Substitutions in a minibinder against an SsgA family regulator

The target was an SsgA family sporulation/cell division regulator.

Target sequence: MSVVEQYARARVLTDADLPGEDGGGSLPVVLRYDPDADPRAVRIGFPGPAPGPREWTFSRSLLERGLRSPAGSGDVRVWPCGRVQAVIELHSAQGTSVVQVESRALTRFLRRTYRAAAAGPVPGAGAAGPARGGTVAHGGGG

Starting minibinder sequence: QINGYSYDYILKNFDKFSLEQRLPISLEARRRFKKASGKDLLDVIALGSKKVLRKALEANFKDPEEVDFIDELSILMKPNVLKD

Predicted starting complex, target first:
Amino acid sequence: MSVVEQYARARVLTDADLPGEDGGGSLPVVLRYDPDADPRAVRIGFPGPAPGPREWTFSRSLLERGLRSPAGSGDVRVWPCGRVQAVIELHSAQGTSVVQVESRALTRFLRRTYRAAAAGPVPGAGAAGPARGGTVAHGGGG
Amino acid sequence: QINGYSYDYILKNFDKFSLEQRLPISLEARRRFKKASGKDLLDVIALGSKKVLRKALEANFKDPEEVDFIDELSILMKPNVLKD
């Protein structure tokens, strides 16, 4: 199983529908990547009890671009907030959640997704995997 | 002024501000731009042209200090791209 799951500390701001549970704005978010389901997509969500699902799916390339310059529109937008922080905006019928997280956590997640994509074939994903003869440098520690 | 700070103070000290200070300042600039122009500041920044951003600011804000402030703050929201 090549699923990547990573928790990251985030400051979360909403109108009224994503309260800080203890400290008024700092809570974990969960980043997920499942190359068997969709190798081009990532997910962000909030762990814990919720009245409904609080997970957004968006492209990995949007996350990559958003770490360098504002990218996306509609339901998900990613933008840098200084050199060491990034913001992910998540839109829903309930309003907008603004998630501020260290850029380093997002780049670490992306690196893990690259390793998972190289290691896990996607069953039934159509005929064309890209040519994959080469090994990419992955770093063994982690 | 935003959050009780002058524009100059914010620009000089933004990289020293805490995480809790940076986000509200950025969001307030976006709110003001949306109120004045009807557009999201990030959409204009994403076009990648400092001239387009500057023209949009000048068309929608009367206070030249505020125009300069948002223009300069936008560099901090896109540290590797808005150079011209």

All structures and binding effects were predicted computationally rather than measured.

The P24K/S26F/D84Y variant was predicted to be better able to bind the target than the starting design, which had no reliable placement. In binder helix 2, Lys24 lay against target Leu13 and Asp17, and Phe26 met target Trp79, plausibly covering its indole ring better than a small, polar serine could. Binder Tyr84 made no consistent contact. The individual contributions were not separated, and all three substitutions were carried forward in the reference, the best design so far.

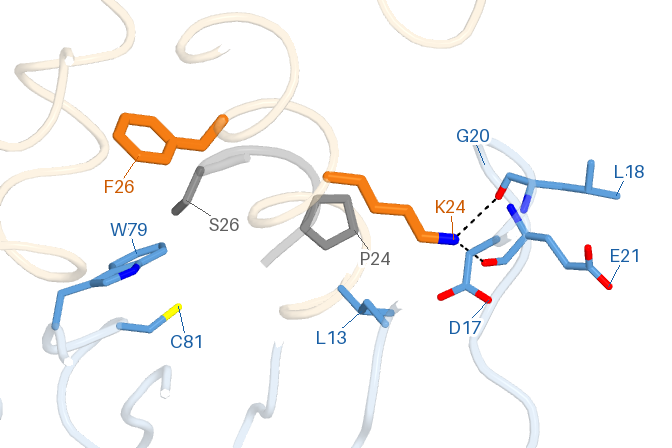
P24K and S26F near target Leu13, Asp17 and Trp79, with old side chains in gray, new ones in orange and target residues in blue. Throughout, dashed lines are the polar contacts of just the one model drawn; a bond that most other predictions lack is treated as absent in the text.

L19A with N80K made predicted binding stronger than in the reference. Binder Leu19 had rested against target Gln85, whereas Ala19 only grazed Gln85 and Gln100. Binder Lys80 kept the asparagine's main-chain hydrogen bond to target Gly82 and added one to Cys81. Elsewhere, binder Glu20 packed against target Arg11 and no longer lay near the like-charged Asp17, while binder Lys83 gained a hydrogen bond to the backbone of target Arg83. The benefit may therefore have come from a resettling of the interface. This variant became the reference.

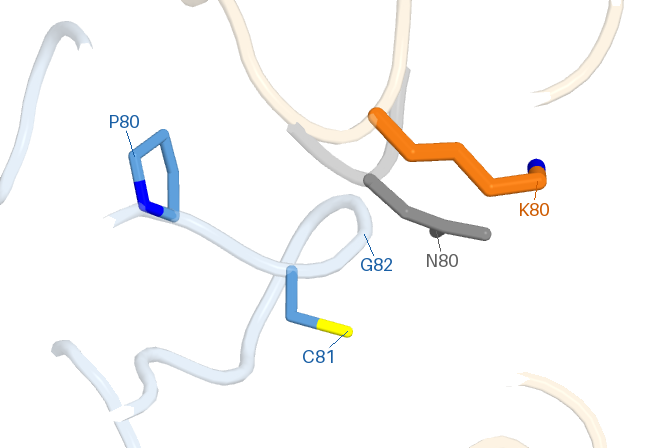
N80K beside target Pro80, Cys81 and Gly82.

Bearing D43E, P64D and Y84D, the binder was expected to bind far less strongly, and the reference was retained. Binder Asp43, in helix 3, had formed a salt bridge with target Arg77, while Pro64 and Tyr84 of the binder had no stable contacts. The variant could not be placed reliably. A longer acid may have fitted the bridge poorly, but the two added negative charges could also have been responsible.

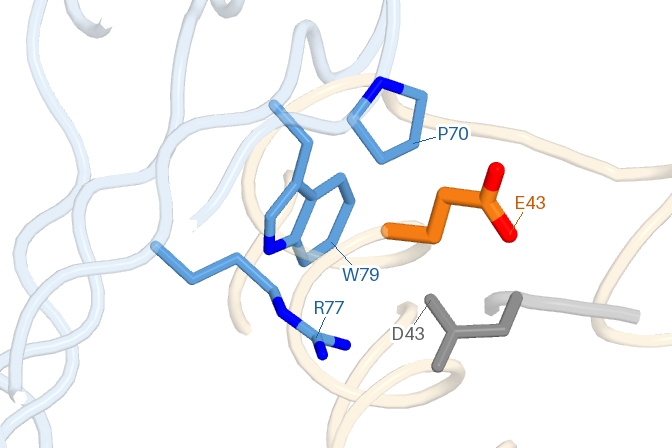
D43E near target Pro70, Arg77 and Trp79, with the variant superimposed on the reference pose.

R30M was likely to be highly detrimental to binding and was not kept. Binder Arg30 had formed a salt bridge with target Glu89 while lying close to the positive target Arg77. With methionine, no dependable complex emerged, suggesting that the bridge was worth more than relief from the neighboring repulsion.

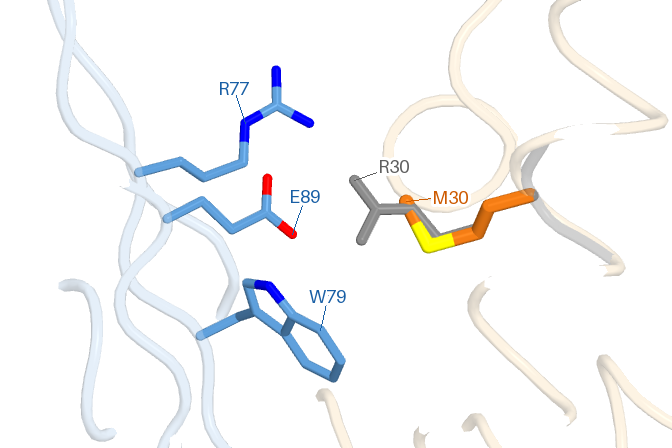
R30M near target Arg77, Trp79 and Glu89, with the variant superimposed on the reference pose.

The E20S variant was predicted to be less able to bind and was set aside. Binder Glu20 had both packed against target Arg11 and formed a salt bridge with it. Ser20 instead made hydrogen bonds to target Arg11 and Gln100, which apparently did not make up for the lost charge pairing and packing.

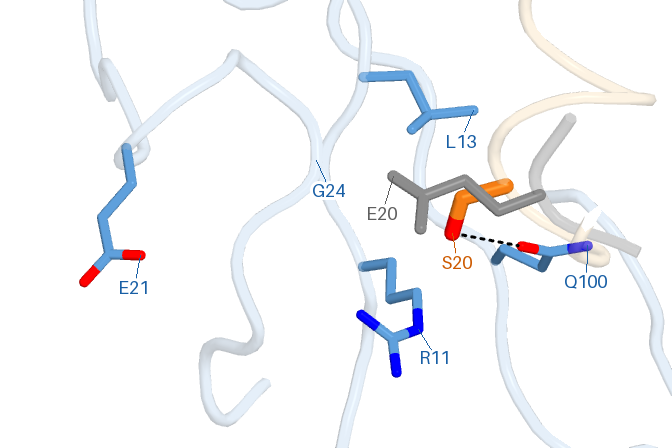
E20S beside target Arg11, Leu13 and Gln100.

D40E made computed binding much weaker, so the reference stood. Binder Asp40, a loop residue, had formed a salt bridge with target Arg77, and the variant had no well-defined binding mode. Because glutamate preserves the charge and adds only a methylene group, this pairing probably depended on the exact reach of the carboxylate.

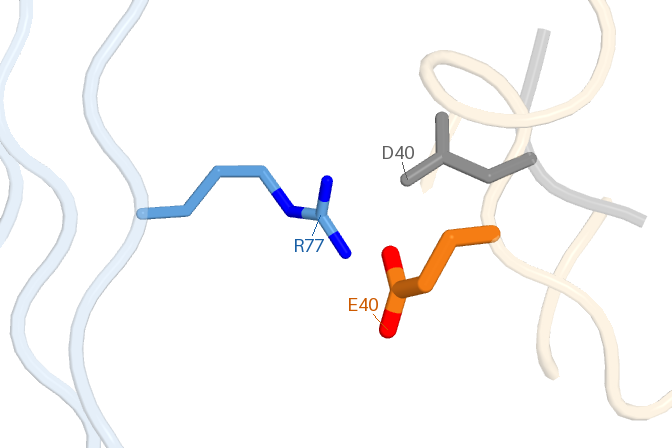
D40E beside target Arg77.

With E20R and A46K, the binder was modelled as binding far less strongly, and neither was kept. Binder Arg20 replaced the salt bridge to target Arg11 with a close approach of two positive charges. Binder Lys46 formed a hydrogen bond to the backbone of target Pro70, against which alanine had packed. Binder Lys24 and Leu27 also lost their respective contacts with target Leu13 and Val98. Harm from the charge reversal would agree with E20S, although A46K may have contributed.

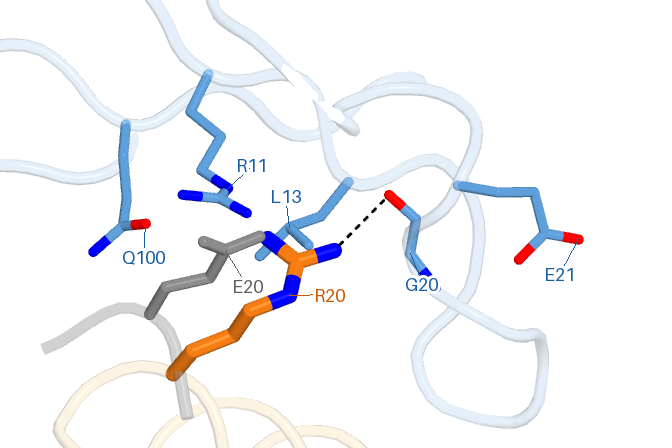
E20R near target Arg11, Leu13 and Gln100.

F26K with Y84R was likely to be very damaging to binding, and the reference was unchanged. Binder Phe26 had lain against target Trp79, whereas binder Tyr84 had no regular partner. The variant yielded no trustworthy pose. A charged lysine would be a poor match for the nonpolar face of tryptophan, but its effect was not separated from that of Y84R.

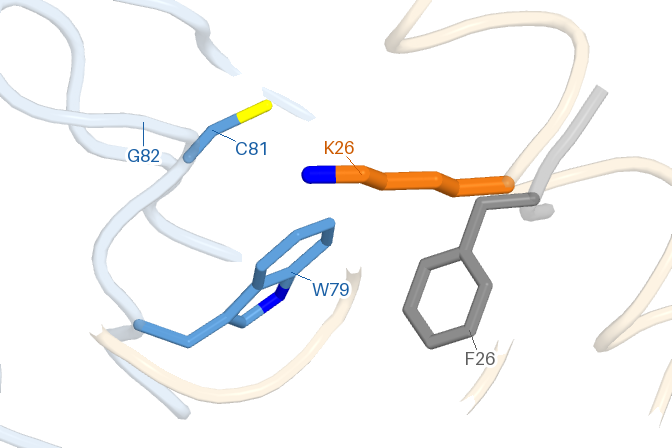
F26K near target Trp79, Cys81 and Gly82.

The I2K variant was predicted to be much less able to bind and was dropped. Binder Ile2, in a loop at the N-terminus, had made no persistent contact with the target, yet the lysine variant could not be positioned with confidence. The interface contacts did not explain this result.

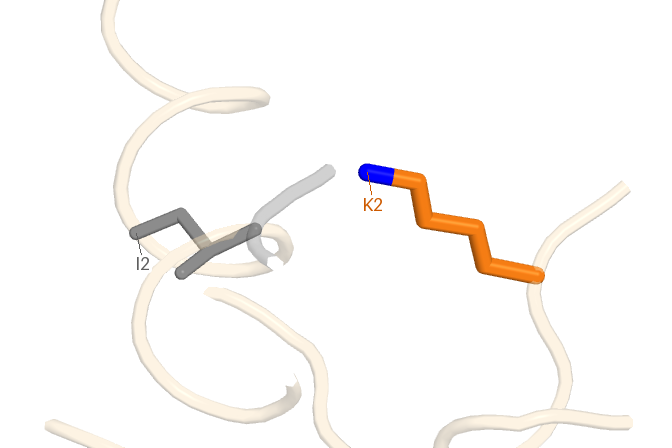
I2K superimposed on the reference pose, with no target residue close enough to be drawn.

K24Y made modelled binding far weaker and was not retained. Binder Lys24 had packed against target Leu13 on a strand, whereas Tyr24 lay against target Ala16 and Asp17. Binder Ala46 lost contact with target Pro70, and binder Lys83 lost its hydrogen bonds to the backbones of target Arg68 and Arg83 while approaching the positive charge of the latter. Such scattered changes suggested that accommodating the ring had shifted the whole binder.

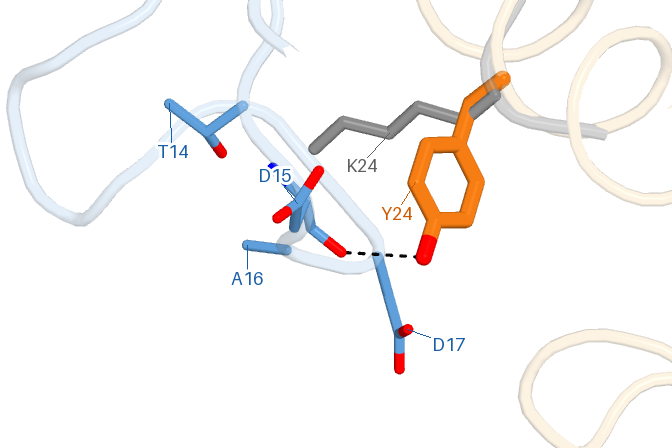
K24Y near target Thr14, Asp15, Ala16 and Asp17, with the reference binder superimposed on the variant pose.

Bearing K24W, the binder was expected to bind much less strongly, and lysine was kept. The reference contact between binder Lys24 and target Leu13 gave way to an uncertain placement of the entire binder. Together with K24Y, this implied that the site suited a slender, flexible side chain better than a bulky aromatic one.

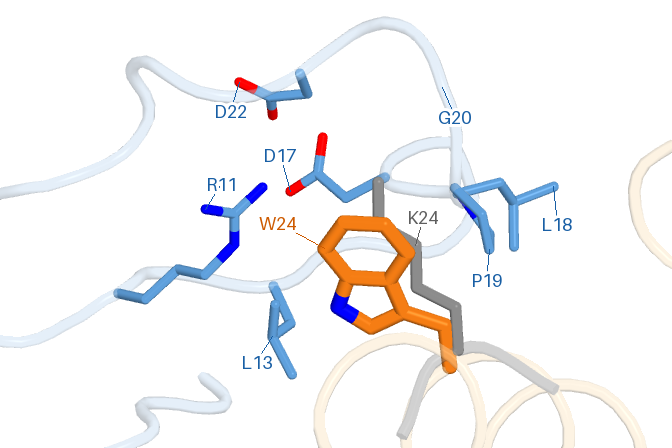
K24W near target Leu13, Asp17 and Asp22.

K83E was likely to be strongly detrimental to binding and was discarded. In the binder's C-terminal loop, Lys83 had packed against target Arg68, Pro80 and Arg83 and formed hydrogen bonds with the backbones of target Arg68, Gly82 and Arg83. Glu83 merely brushed target Gly82. A carboxylate cannot donate hydrogen bonds to backbone carbonyls as lysine can, which may explain why this network came apart.

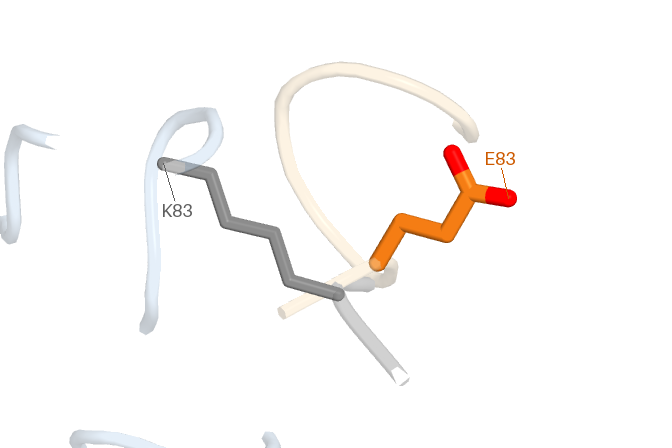
K83E with the reference binder superimposed on the variant pose and no target residue close enough to be drawn.

The Q21I/K24R/F26L variant was predicted to be far less able to bind and was not carried forward. Binder Gln21 had lacked a stable contact, while Lys24 and Phe26 had met target Leu13 and Trp79, respectively. Although the charge at position 24 and the hydrophobic character at position 26 were preserved, no reliable complex was obtained. The loss could not be assigned to any one substitution.

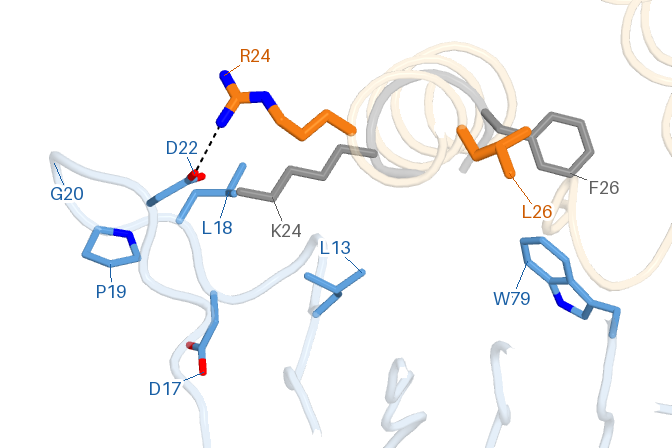
K24R and F26L near target Leu13, Asp17, Asp22 and Trp79.

R30A, K80R and L82D together made predicted binding much weaker, leaving the reference in place. Binder Arg30 had paired with target Glu89, binder Lys80 had made main-chain hydrogen bonds to target Cys81 and Gly82, and binder Leu82 had rested against target Ser69. The variant's binding mode was unresolved. In light of R30M, removing the salt bridge might have sufficed, so little could be inferred about the two loop substitutions.

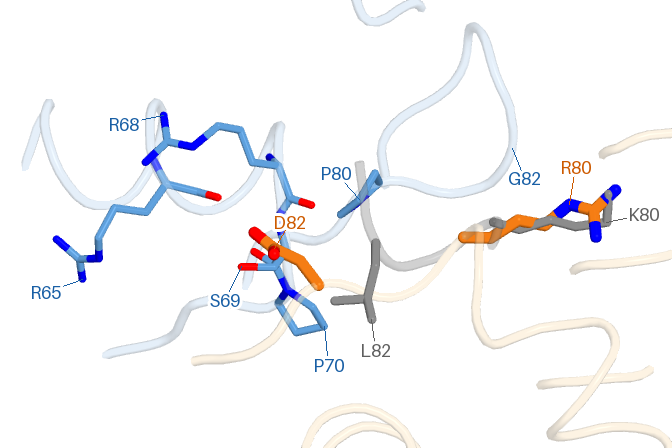
K80R and L82D near target Arg68, Ser69, Pro80 and Gly82, with the variant superimposed on the reference pose.

Carrying N3S, L42F and K80H, the binder was computed to bind far less strongly, and none was adopted. In the reference, binder Asn3 had lightly touched target Pro19, binder Leu42 had fitted against target Pro70 and Trp79, and binder Lys80 had bonded to the target backbone. The variant had no convincing placement. Phenylalanine may have crowded the space that leucine filled, although it was not tested alone.

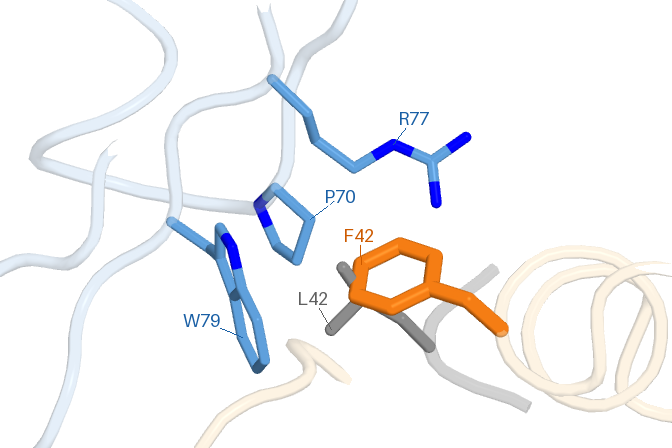
L42F near target Pro70, Arg77 and Trp79.

K78F was likely to be highly beneficial for binding, and this variant became the reference. Binder Lys78, a loop residue, had made no lasting contact, whereas Phe78 packed against target Pro70, Trp79 and Pro80. These rings offer a nonpolar surface well suited to a phenyl group, and covering it probably accounted for the gain. Binder Leu27 also exchanged target Val98 for Trp79 as its partner. The improvement came even though binder Lys80 lost its main-chain hydrogen bonds to target Cys81 and Gly82, and binder Glu20 moved against the like-charged target Asp22.

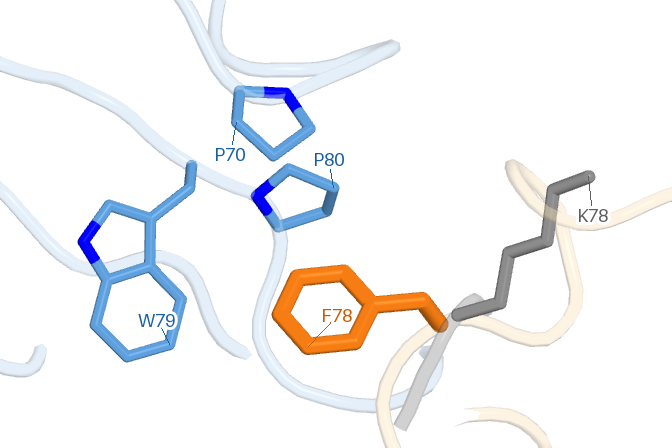
K78F beside target Pro70, Trp79 and Pro80, with the earlier binder superimposed on the variant pose.

The F26L variant was predicted to be about as able to bind as the new reference, which was retained. Binder Leu26 lay against target Trp79 just as Phe26 had. In this background, the contact appeared to require hydrophobic bulk but not necessarily an aromatic ring.

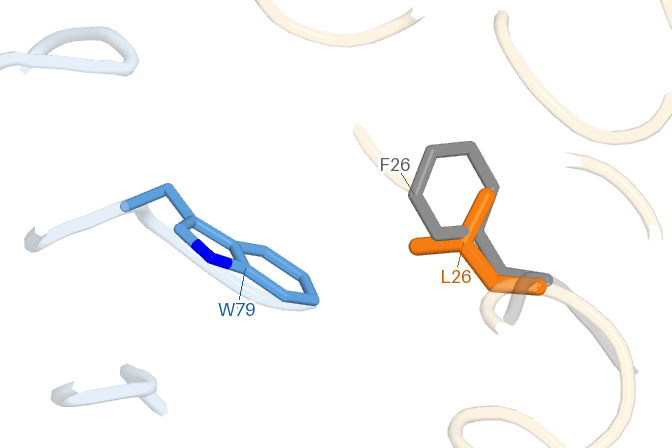
F26L beside target Trp79.

N3K with K34E made essentially no difference to computed binding, and neither was carried forward. Binder Asn3 had packed against target Pro19, and Lys3 instead formed a salt bridge with target Asp17. Binder position 34 had no consistent contact with either side chain. The new bridge may simply have offset the lost packing, although opposing effects of the two substitutions were not excluded.

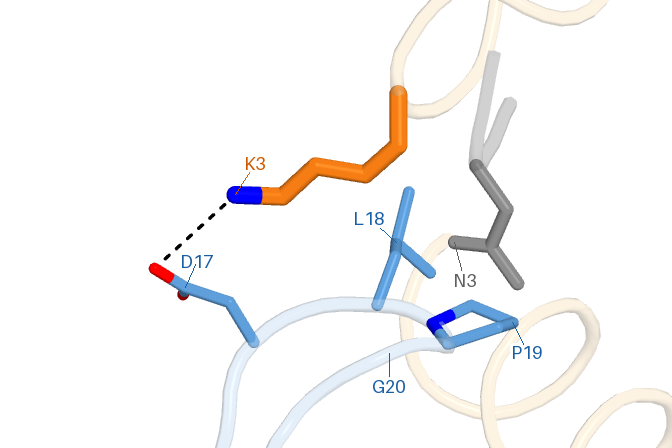
N3K near target Asp17, Leu18, Pro19 and Gly20.

The best design overall was the K78F variant, which also carried L19A, P24K, S26F, N80K and D84Y. It ranked far above the starting design in predicted binding, and its interface was modelled with confidence.

Final minibinder sequence: QINGYSYDYILKNFDKFSAEQRLKIFLEARRRFKKASGKDLLDVIALGSKKVLRKALEANFKDPEEVDFIDELSILMFPKVLKY

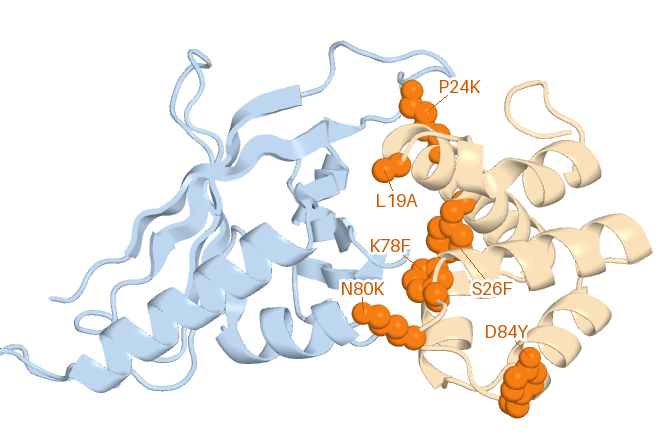
The final complex, with the target in pale blue, the binder in pale orange and side chains that differ from the start as orange spheres.

Overall, the predictions favored a binder that surrounded target Trp79 and the neighboring Pro70 and Pro80 with hydrophobic side chains. Binder Phe26, Leu27, Leu42, Ala46 and Phe78 covered this surface, and binder Leu23 reached from target Trp79 to Leu13 and Val87. Phenylalanine at binder position 78 gave the clearest individual gain, while position 26 accepted phenylalanine or leucine in its presence. Around this core, the favored charge pairs were binder Glu20 with target Arg11, binder Arg30 with target Glu89, and binder Asp40 and Asp43 with target Arg77. Lysine was preferred at binder position 24, where in the final complex it lay along target Leu13 and paired with target Asp22. It was also preferred to glutamate at binder position 83, although that comparison preceded K78F and Lys83 was not among the final contacts.

The predictions disfavored large aromatics at binder position 24, removal of the charge at 20 or 30, a longer acid at 40 and, for reasons the contacts did not reveal, lysine at 2. Lysine at binder position 26 or 46, phenylalanine at 42 and glutamate at 43 appeared only in unfavorable combinations, so the case for avoiding them was less certain.